# Mutating a minibinder against a GST N-terminal domain-containing protein

The target was a GST N-terminal domain-containing protein from Hyphomicrobiales, possibly just one domain of it.

Target sequence: MGVGARCPRGSSARGPPHPADGGGRRRRGRTGRHHLSPERLRRRAHRIELPLRTRPLSPAIKWRRAMTSETFKPVIYLKENCPFCLKVRLFLLETGLASEVESRNFVPGTEQEETIRAELQSHLDKVSFPAAQLEPGRYIAESDDIIEFFAAKTGRDPAGMTVYRNYVDGVFAISMRLWKENMELKKAASAA

Starting minibinder: GISDDEQREFDRFMYNQHDNIVDGEKELEKLKKKGDDSDKTKKKIEKIEKKIEKSYQEMFDNFF

Predicted complex (target, then binder):
């Protein structure tokens, strides 16, 4: 069974890379923790903001915001060889923000993957990569949403970033098109 | 390796994502061909583009 032919996971003789993996790919987000409820979204969104309150800032509140907001280093969770993760890597490098985040990288099928997924499962309805902890307790996923957060925070515009745009509009877009066409060919071959 | 049932379920999932992409691209072509620059149409285009990218991400998340 080849890559992209019938199974995307390398469940080949190379070994079963995943701890929950007796048979593959579906445990993620199809059972148990499969959707964002309005209540869970509200709880996650409100955890960070409640300690800061909307009241006028006092010296102690300013100090606390500085300790929690300005000293917190966002964490970016990155899957090796993932085209969507590469969007985030390139954006952070081209903007000079790579040193302002903590990157936690993993190779699929390793204990690092298990550890990272275990952390994210309690904070995201569906674990996917890239993911980010933007502030204490505030987790998001989706590469473009992560990029939008940093772009808005820093005033940097992804549309003007040459390396980023060449990847997104070039190799990334071409790769997606080629995969789409490959799937069309495989469907046609299966029907013949 | 995986079982025949697991392979069929995976293929169905991947083909469904591919169908979502193809359908979304067809809808975008129709909207762009109309040339309507209204805010409503721009938001509809944005929504479809986001759905297409999400389908690609689902494919990659289950492939690697």
């Amino acid at each position: 069974m080849g890559v992209g032919a019938r199974c995307p996971r390398g469940s080949s003789a190379r070994g079963p890379p995943h701890p929950a993996d007796g048979g593959g790919r579906r445990r993620r987000g199809r059972t148990g923790r499969h959707h964002l409820s309005p209540e869970r979204l509200r709880r996650r969104a409100h955890r960070i903001e409640l300690p800061l309150r909307t009241r006028p800032l006092s010296p102690a509140i300013k100090w606390r915001r500085a300790m929690t907001s300005e000293t917190f280093k966002p964490v970016i969770y990155l899957k090796e060889n993932c085209p969507f993760c590469l969007k985030v890597r390139l954006f952070l490098l081209e903007t000079g923000l790579a040193s302002e985040v903590e990157s936690r990288n993993f190779v699929p099928g390793t204990e690092q993957e298990e550890t990272i997924r275990a952390e994210l499962q309690s904070h995201l309805d569906k674990v996917s990569f890239p993911a980010a902890q933007l502030e204490p307790g505030r987790y998001i996923a989706e590469s473009d949403d992560i990029i939008e957060f940093f772009a808005a925070k820093t005033g940097r515009d992804p549309a003007g970033m040459t390396v980023y745009r060449n990847y997104v509009d070039g190799v990334f877009a071409i790769s997606m098109r080629l995969w789409k066409e490959n799937m069309e060919l495989k469907k046609a071959a299966s029907a013949a | 390796g995986i079982s025949d049932d697991e392979q069929r379920e995976f293929d169905r999932f991947m083909y469904n994502q591919h169908d979502n992409i193809v359908d979304g691209e067809k809808e975008l072509e129709k909207l762009k061909k109309k040339g309507d620059d209204s805010d409503k149409t721009k938001k509809k285009i944005e929504k479809i583009e986001k759905k297409i990218e999400k389908s690609y991400q689902e494919m990659f998340d289950n492939f690697f």

Every structure described here, and every gain, loss or tie in binding, was estimated by computation rather than measured.

## 1. Lys50Arg

In a word, the predicted effect of Lys50Arg was neutral. This mutation in the binder's second helix exchanged one long, positive side chain for another. Neither the starting design nor the variant could be placed reliably on the target, so there were no contacts to compare. The starting design remained the current lead.

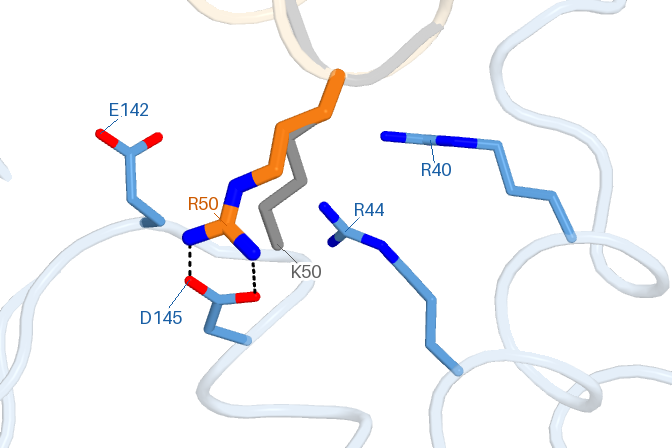
Lys50Arg near target Arg40, Arg44, Glu142 and Asp145, with the old side chain in gray, the new one in orange and target residues in blue. These views use one predicted model apiece and draw its polar contacts as dashes; a bond that most other predictions lack is treated as absent in the text.

## 2. His18Tyr/Lys54Arg/Gln57Arg

Variant His18Tyr/Lys54Arg/Gln57Arg increased predicted affinity relative to the current lead. The binder now had a well-defined position. On its first helix, Tyr18 lay against target Lys180, Met183, Glu184 and Lys187, whose long side chains offer hydrocarbon surface to an aromatic ring. On its second helix, Arg54 and Arg57 both formed salt bridges with target Glu142, and Arg57 also rested against target Phe84 and Ser128.

Both ring packing and charge pairing may have helped, but no mutation could be credited alone. All three were carried forward.

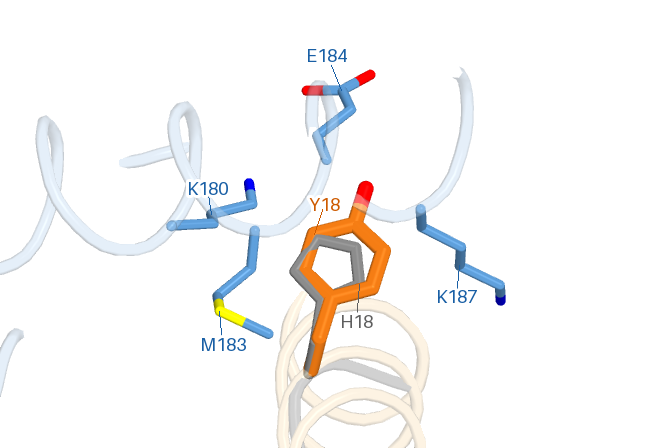
His18Tyr with target Lys180, Met183, Glu184 and Lys187.

## 3. Met14Leu

The affinity annotation for Met14Leu was a predicted decline from the current lead. Met14, on the binder's first helix, had only grazed target Trp179 and Met183, yet with leucine the binding mode became uncertain. Leucine is similarly hydrophobic but branched and less flexible, and it may have fitted this particular arrangement less well. Such light contacts did not really explain the loss. Met14 was kept.

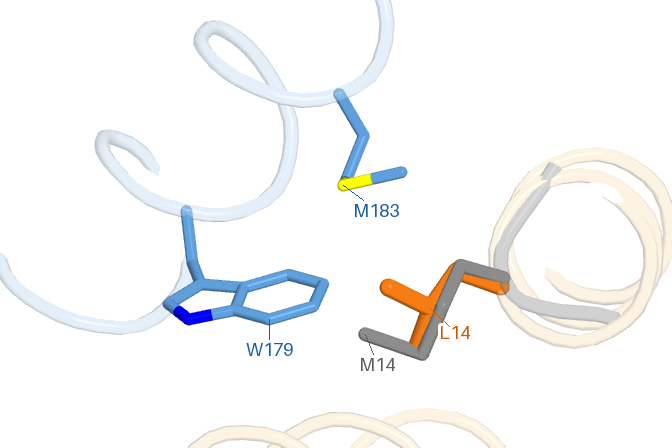
Met14Leu with target Trp179 and Met183.

## 4. Glu25Gln/Glu46Gln/Phe60Gln

The consequence of Glu25Gln/Glu46Gln/Phe60Gln was greatly weakened binding in the prediction. In the current lead, Glu25 on the first helix had made a salt bridge with target Lys180, while Glu46 on the second had no consistent partner. Phe60, also on the second helix, had nestled among target Lys79, Cys82, Pro83, Phe84 and Trp179.

The variant had no dependable placement. Glutamine supplies neither the charge for a salt bridge nor a ring for a largely hydrophobic patch, so the mutations at 25 and 60 were plausible causes, though their effects could not be separated. None of the three was retained.

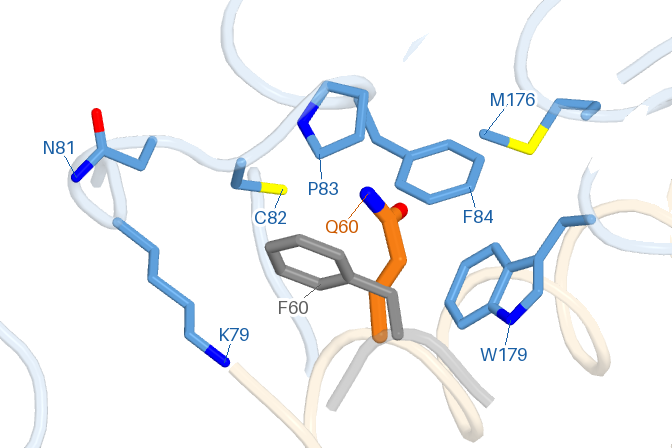
Phe60Gln, overlaid on the earlier pose, with target Lys79, Cys82, Pro83, Phe84 and Trp179.

## 5. Tyr56Leu

Tyr56Leu was worth a look because it severely impaired predicted binding. Tyr56, on the binder's second helix, had leaned against target Met176 and Lys180, and the leucine variant could not be positioned with confidence. Hydrophobicity alone was apparently not enough here: leucine lacks tyrosine's reach, flat face and hydroxyl group. The current lead kept its tyrosine.

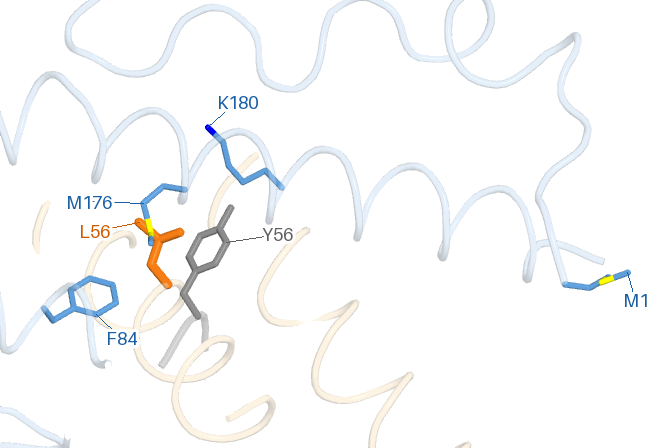
Tyr56Leu with target Phe84, Met176 and Lys180.

## 6. Glu46Lys

Summed up in a word, Glu46Lys was predicted to be better. Glu46 had made no lasting contact from the binder's second helix, whereas Lys46 formed a salt bridge with target Glu148, and the binder shifted on the target. Glu148 belongs to an acidic stretch that includes target Glu142, Asp144 and Asp145, so the charge reversal probably suited the local electrostatics. This variant became the current lead.

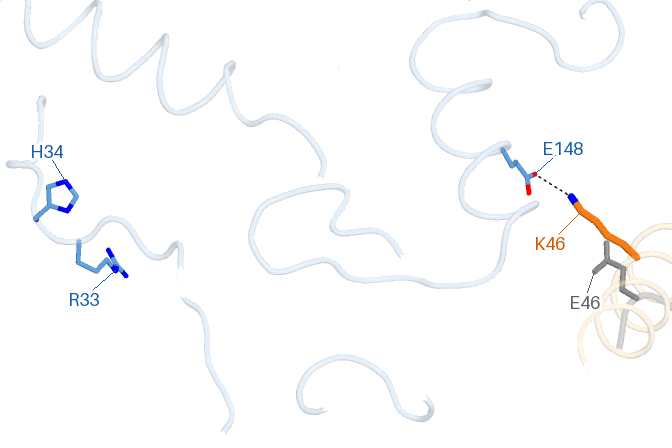
Glu46Lys with target Arg33, His34 and Glu148.

## 7. Ile21Asp

With Ile21Asp on the binder, computed affinity decreased relative to the current lead. Ile21, on the first helix, had sat against target Lys180. Aspartate might seem a natural partner for lysine, but Asp21 found no stable contact, and the binder adopted a different pose. The isoleucine had probably been using the lysine's hydrocarbon stem, a poor neighbor for a short, charged side chain. Ile21 stayed.

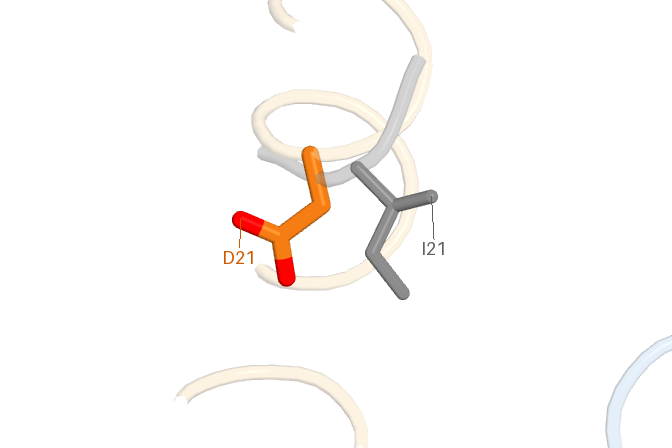
Ile21Asp, with no target residue close enough to be drawn.

## 8. Phe13Tyr

For Phe13Tyr, the annotation was a decline in predicted affinity. Phe13, on the binder's first helix, had no persistent contact with the target, and Tyr13 merely brushed target Lys126. The binder shifted, gaining a hydrogen bond from its Tyr18 to target Glu184 but losing the contact between its Phe63 and target Trp179. The added hydroxyl may have acted indirectly, trading useful packing for a polar contact. The mutation was dropped.

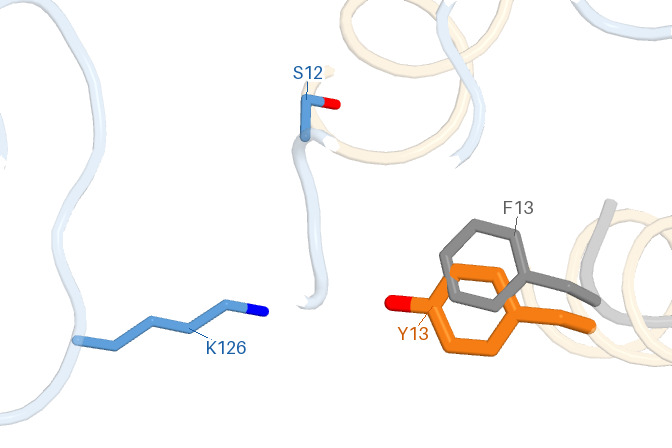
Phe13Tyr with target Ser12 and Lys126.

## 9. Phe13His

Phe13His had weaker modelled binding as its consequence. Like phenylalanine, histidine made no regular contact with the target from this position. The pose moved, and binder Tyr18 again gained a hydrogen bond to target Glu184. However, binder Tyr56 lost its contact with target Phe84, and binder Glu53 came close to the similarly charged target Glu142.

Both more polar rings had now fared worse, suggesting that Phe13 helped set the binder's shape or orientation. It was retained.

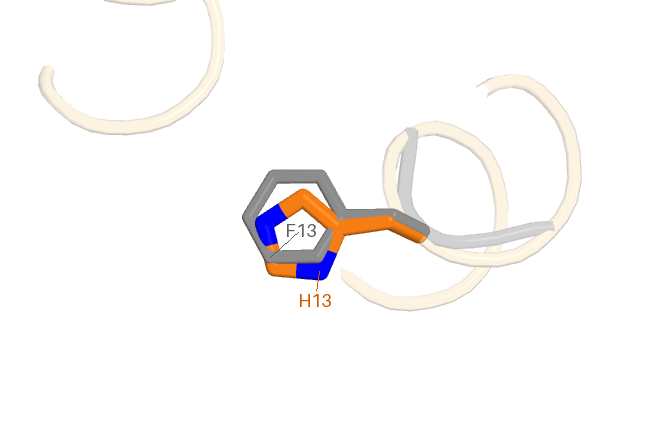
Phe13His, with no target residue near enough to appear.

## 10. Glu25Pro

Glu25Pro deserved a look because it sharply reduced expected binding. Glu25 had lain alongside target Lys180 and paired with its charge, and the proline variant had no well-defined binding mode. Proline removes that charge and also lacks the backbone NH needed for helical hydrogen bonding, so it may have distorted the binder's first helix. The loss therefore could not be assigned to the salt bridge alone. Glu25 was kept.

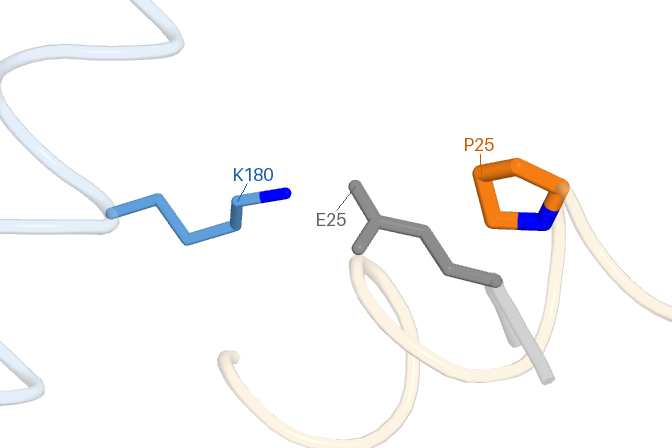
Glu25Pro with target Lys180.

## 11. Tyr15Gln

The short verdict on Tyr15Gln was much worse, according to the prediction. From the binder's first helix, Tyr15 had covered target Met183, Lys186 and Lys187 and made a hydrogen bond to the backbone of Lys186. With glutamine, the binder's placement became unreliable. Glutamine can form hydrogen bonds, but it probably could not replace the ring's broad contact with these long side chains. The current lead was unchanged.

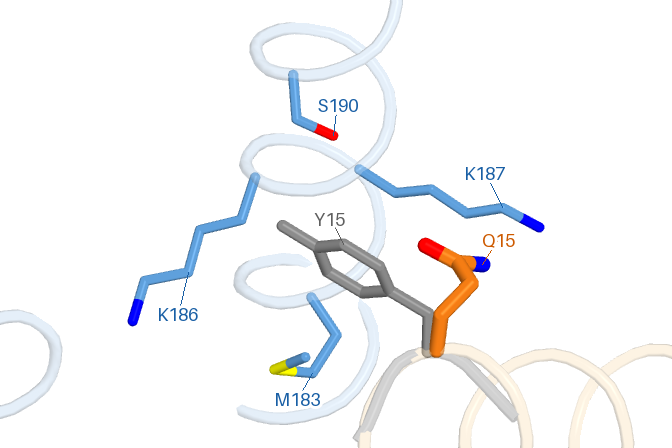
Tyr15Gln, overlaid on the earlier pose, with target Met183, Lys186, Lys187 and Ser190.

## 12. Met59Ala

Variant Met59Ala raised predicted affinity above that of the current lead. Met59, on the binder's second helix, had touched target Trp179 and Met183, whereas alanine touched only Trp179. As the pose adjusted, binder Met14, Ile21 and Tyr56 all gained packing against that tryptophan. In exchange, Tyr56 lost its contact with target Phe84 and its hydrogen bond to the backbone of target Met176, and binder Glu25 no longer packed against target Lys180.

The smaller side chain apparently made room for its neighbors to close around Trp179. Ala59 was carried forward.

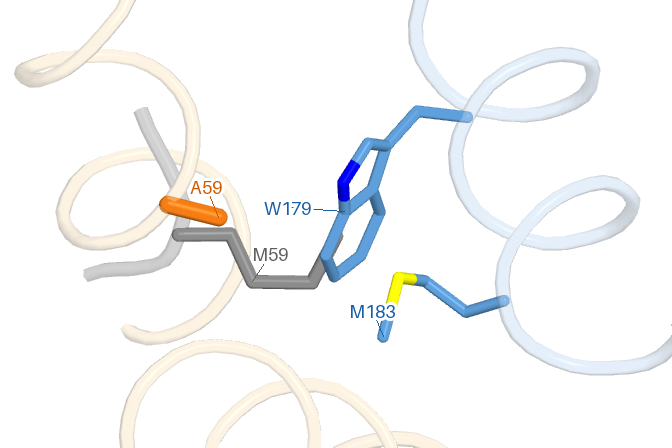
Met59Ala with target Trp179 and Met183.

## 13. Met14Leu

The annotation for Met14Leu, this time in the Lys46/Ala59 background, was no real departure from the current lead's predicted affinity. Leucine contacted target Trp179 and Met183 just as methionine did, with some movement of the binder. Since the same mutation had been unfavorable in variant 3, the repacked interface may have become more accommodating. A mutation's effect can depend on the rest of the design. With no gain, Met14 remained.

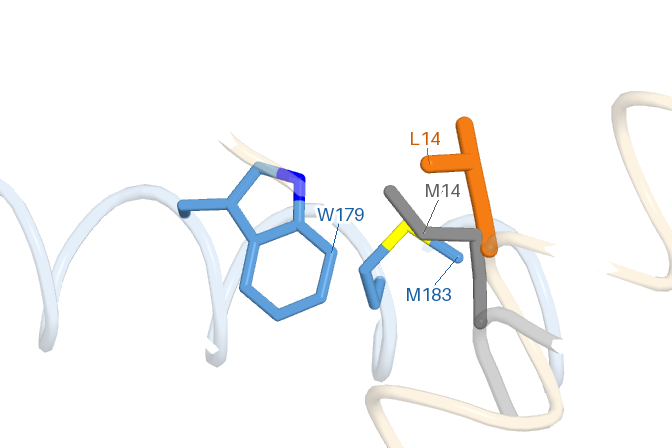
Met14Leu in the Lys46/Ala59 background, with target Trp179 and Met183.

## 14. Tyr56Glu

Tyr56Glu resulted in far weaker predicted binding. Binder Tyr56 had by now been resting against target Met176 and Trp179, and with glutamate no trustworthy pose emerged. A carboxylate is poorly suited to that nonpolar surface. Since leucine had also fared badly, the common cause was probably the loss of tyrosine's large aromatic side chain. The mutation was discarded.

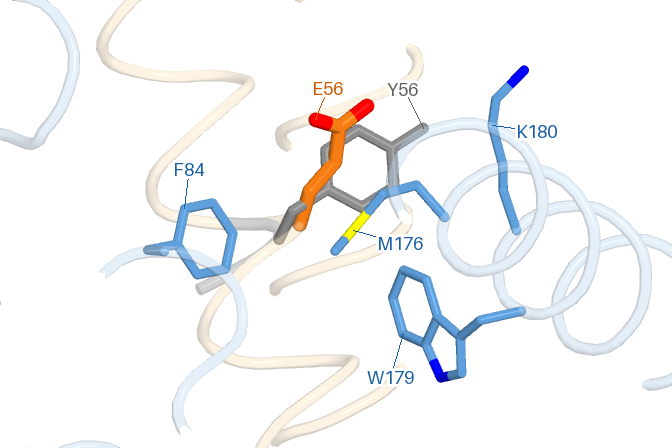
Tyr56Glu, overlaid on the earlier pose, with target Phe84, Met176, Trp179 and Lys180.

## 15. Arg57Tyr

Arg57Tyr merited a look because it improved computed binding. Tyr57, on the binder's second helix, preserved arginine's contacts with target Phe84 and Ser128. It gave up the salt bridge to target Glu142 but formed a hydrogen bond to the backbone of target Phe129. The pose shifted, and binder Arg54 stopped packing against Glu142.

An aromatic ring beside Phe84, together with the backbone hydrogen bond, seemed to outweigh the lost charge pair. This variant became the current lead.

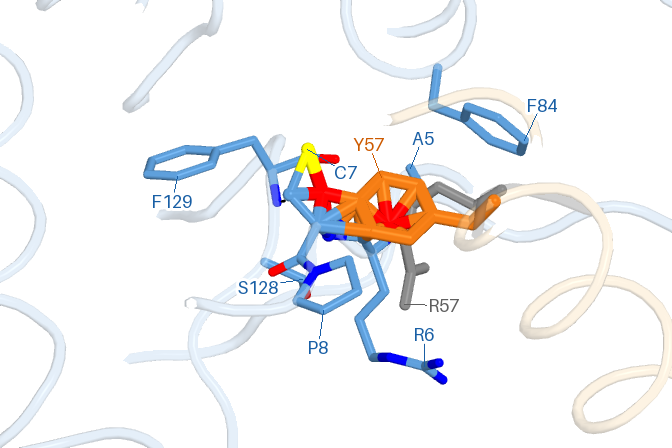
Arg57Tyr with target Phe84, Ser128 and Phe129.

## The final design and what the target wants

The best design overall was His18Tyr/Glu46Lys/Lys54Arg/Gln57Tyr/Met59Ala. It was predicted to bind far better than the starting design and had a confidently modelled interface.

Final sequence: GISDDEQREFDRFMYNQYDNIVDGEKELEKLKKKGDDSDKTKKKIKKIEKKIERSYYEAFDNFF

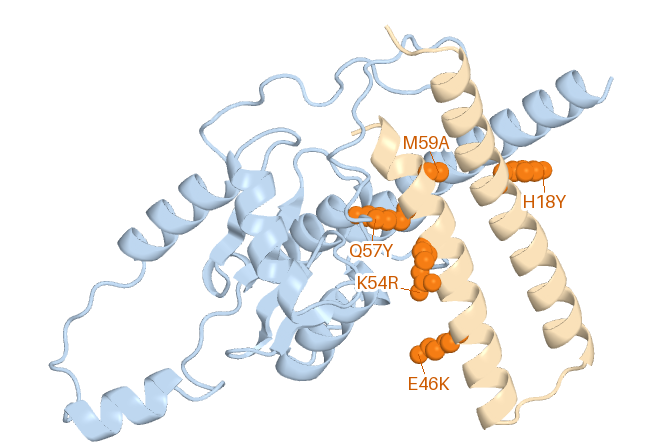
The whole final complex, with the target in pale blue, the binder in pale orange and side chains that differ from the start as orange spheres.

The predictions favored a hydrophobic cluster around target Trp179, built from binder Met14, Ile21, Tyr56, Ala59, Phe60 and Phe63. Position 56 preferred tyrosine, 21 a nonpolar side chain and 59 a small one. Along the same target helix, binder Tyr15 and Tyr18 covered Met183 and the neighboring lysines. At a second patch, binder Tyr57 combined contact with target Phe84 and a hydrogen bond to the Phe129 backbone, while binder Phe64 lay against target Asn81 and Pro83.

Complementary charges surrounded this core. Binder Asp19, Glu25, Glu53, Glu58 and Asp61 paired with target Lys187, Lys180, Lys87, Lys126 and Lys79, respectively, and binder Lys50 paired with target Asp145. Lysine was also favored over glutamate at binder position 46, although its salt bridge was not part of the final interface.

The predictions argued against replacing the binder's interface aromatics with smaller or polar residues, putting aspartate at 21, introducing proline into the first helix at 25, or making Phe13 more polar, even though it lay outside the interface.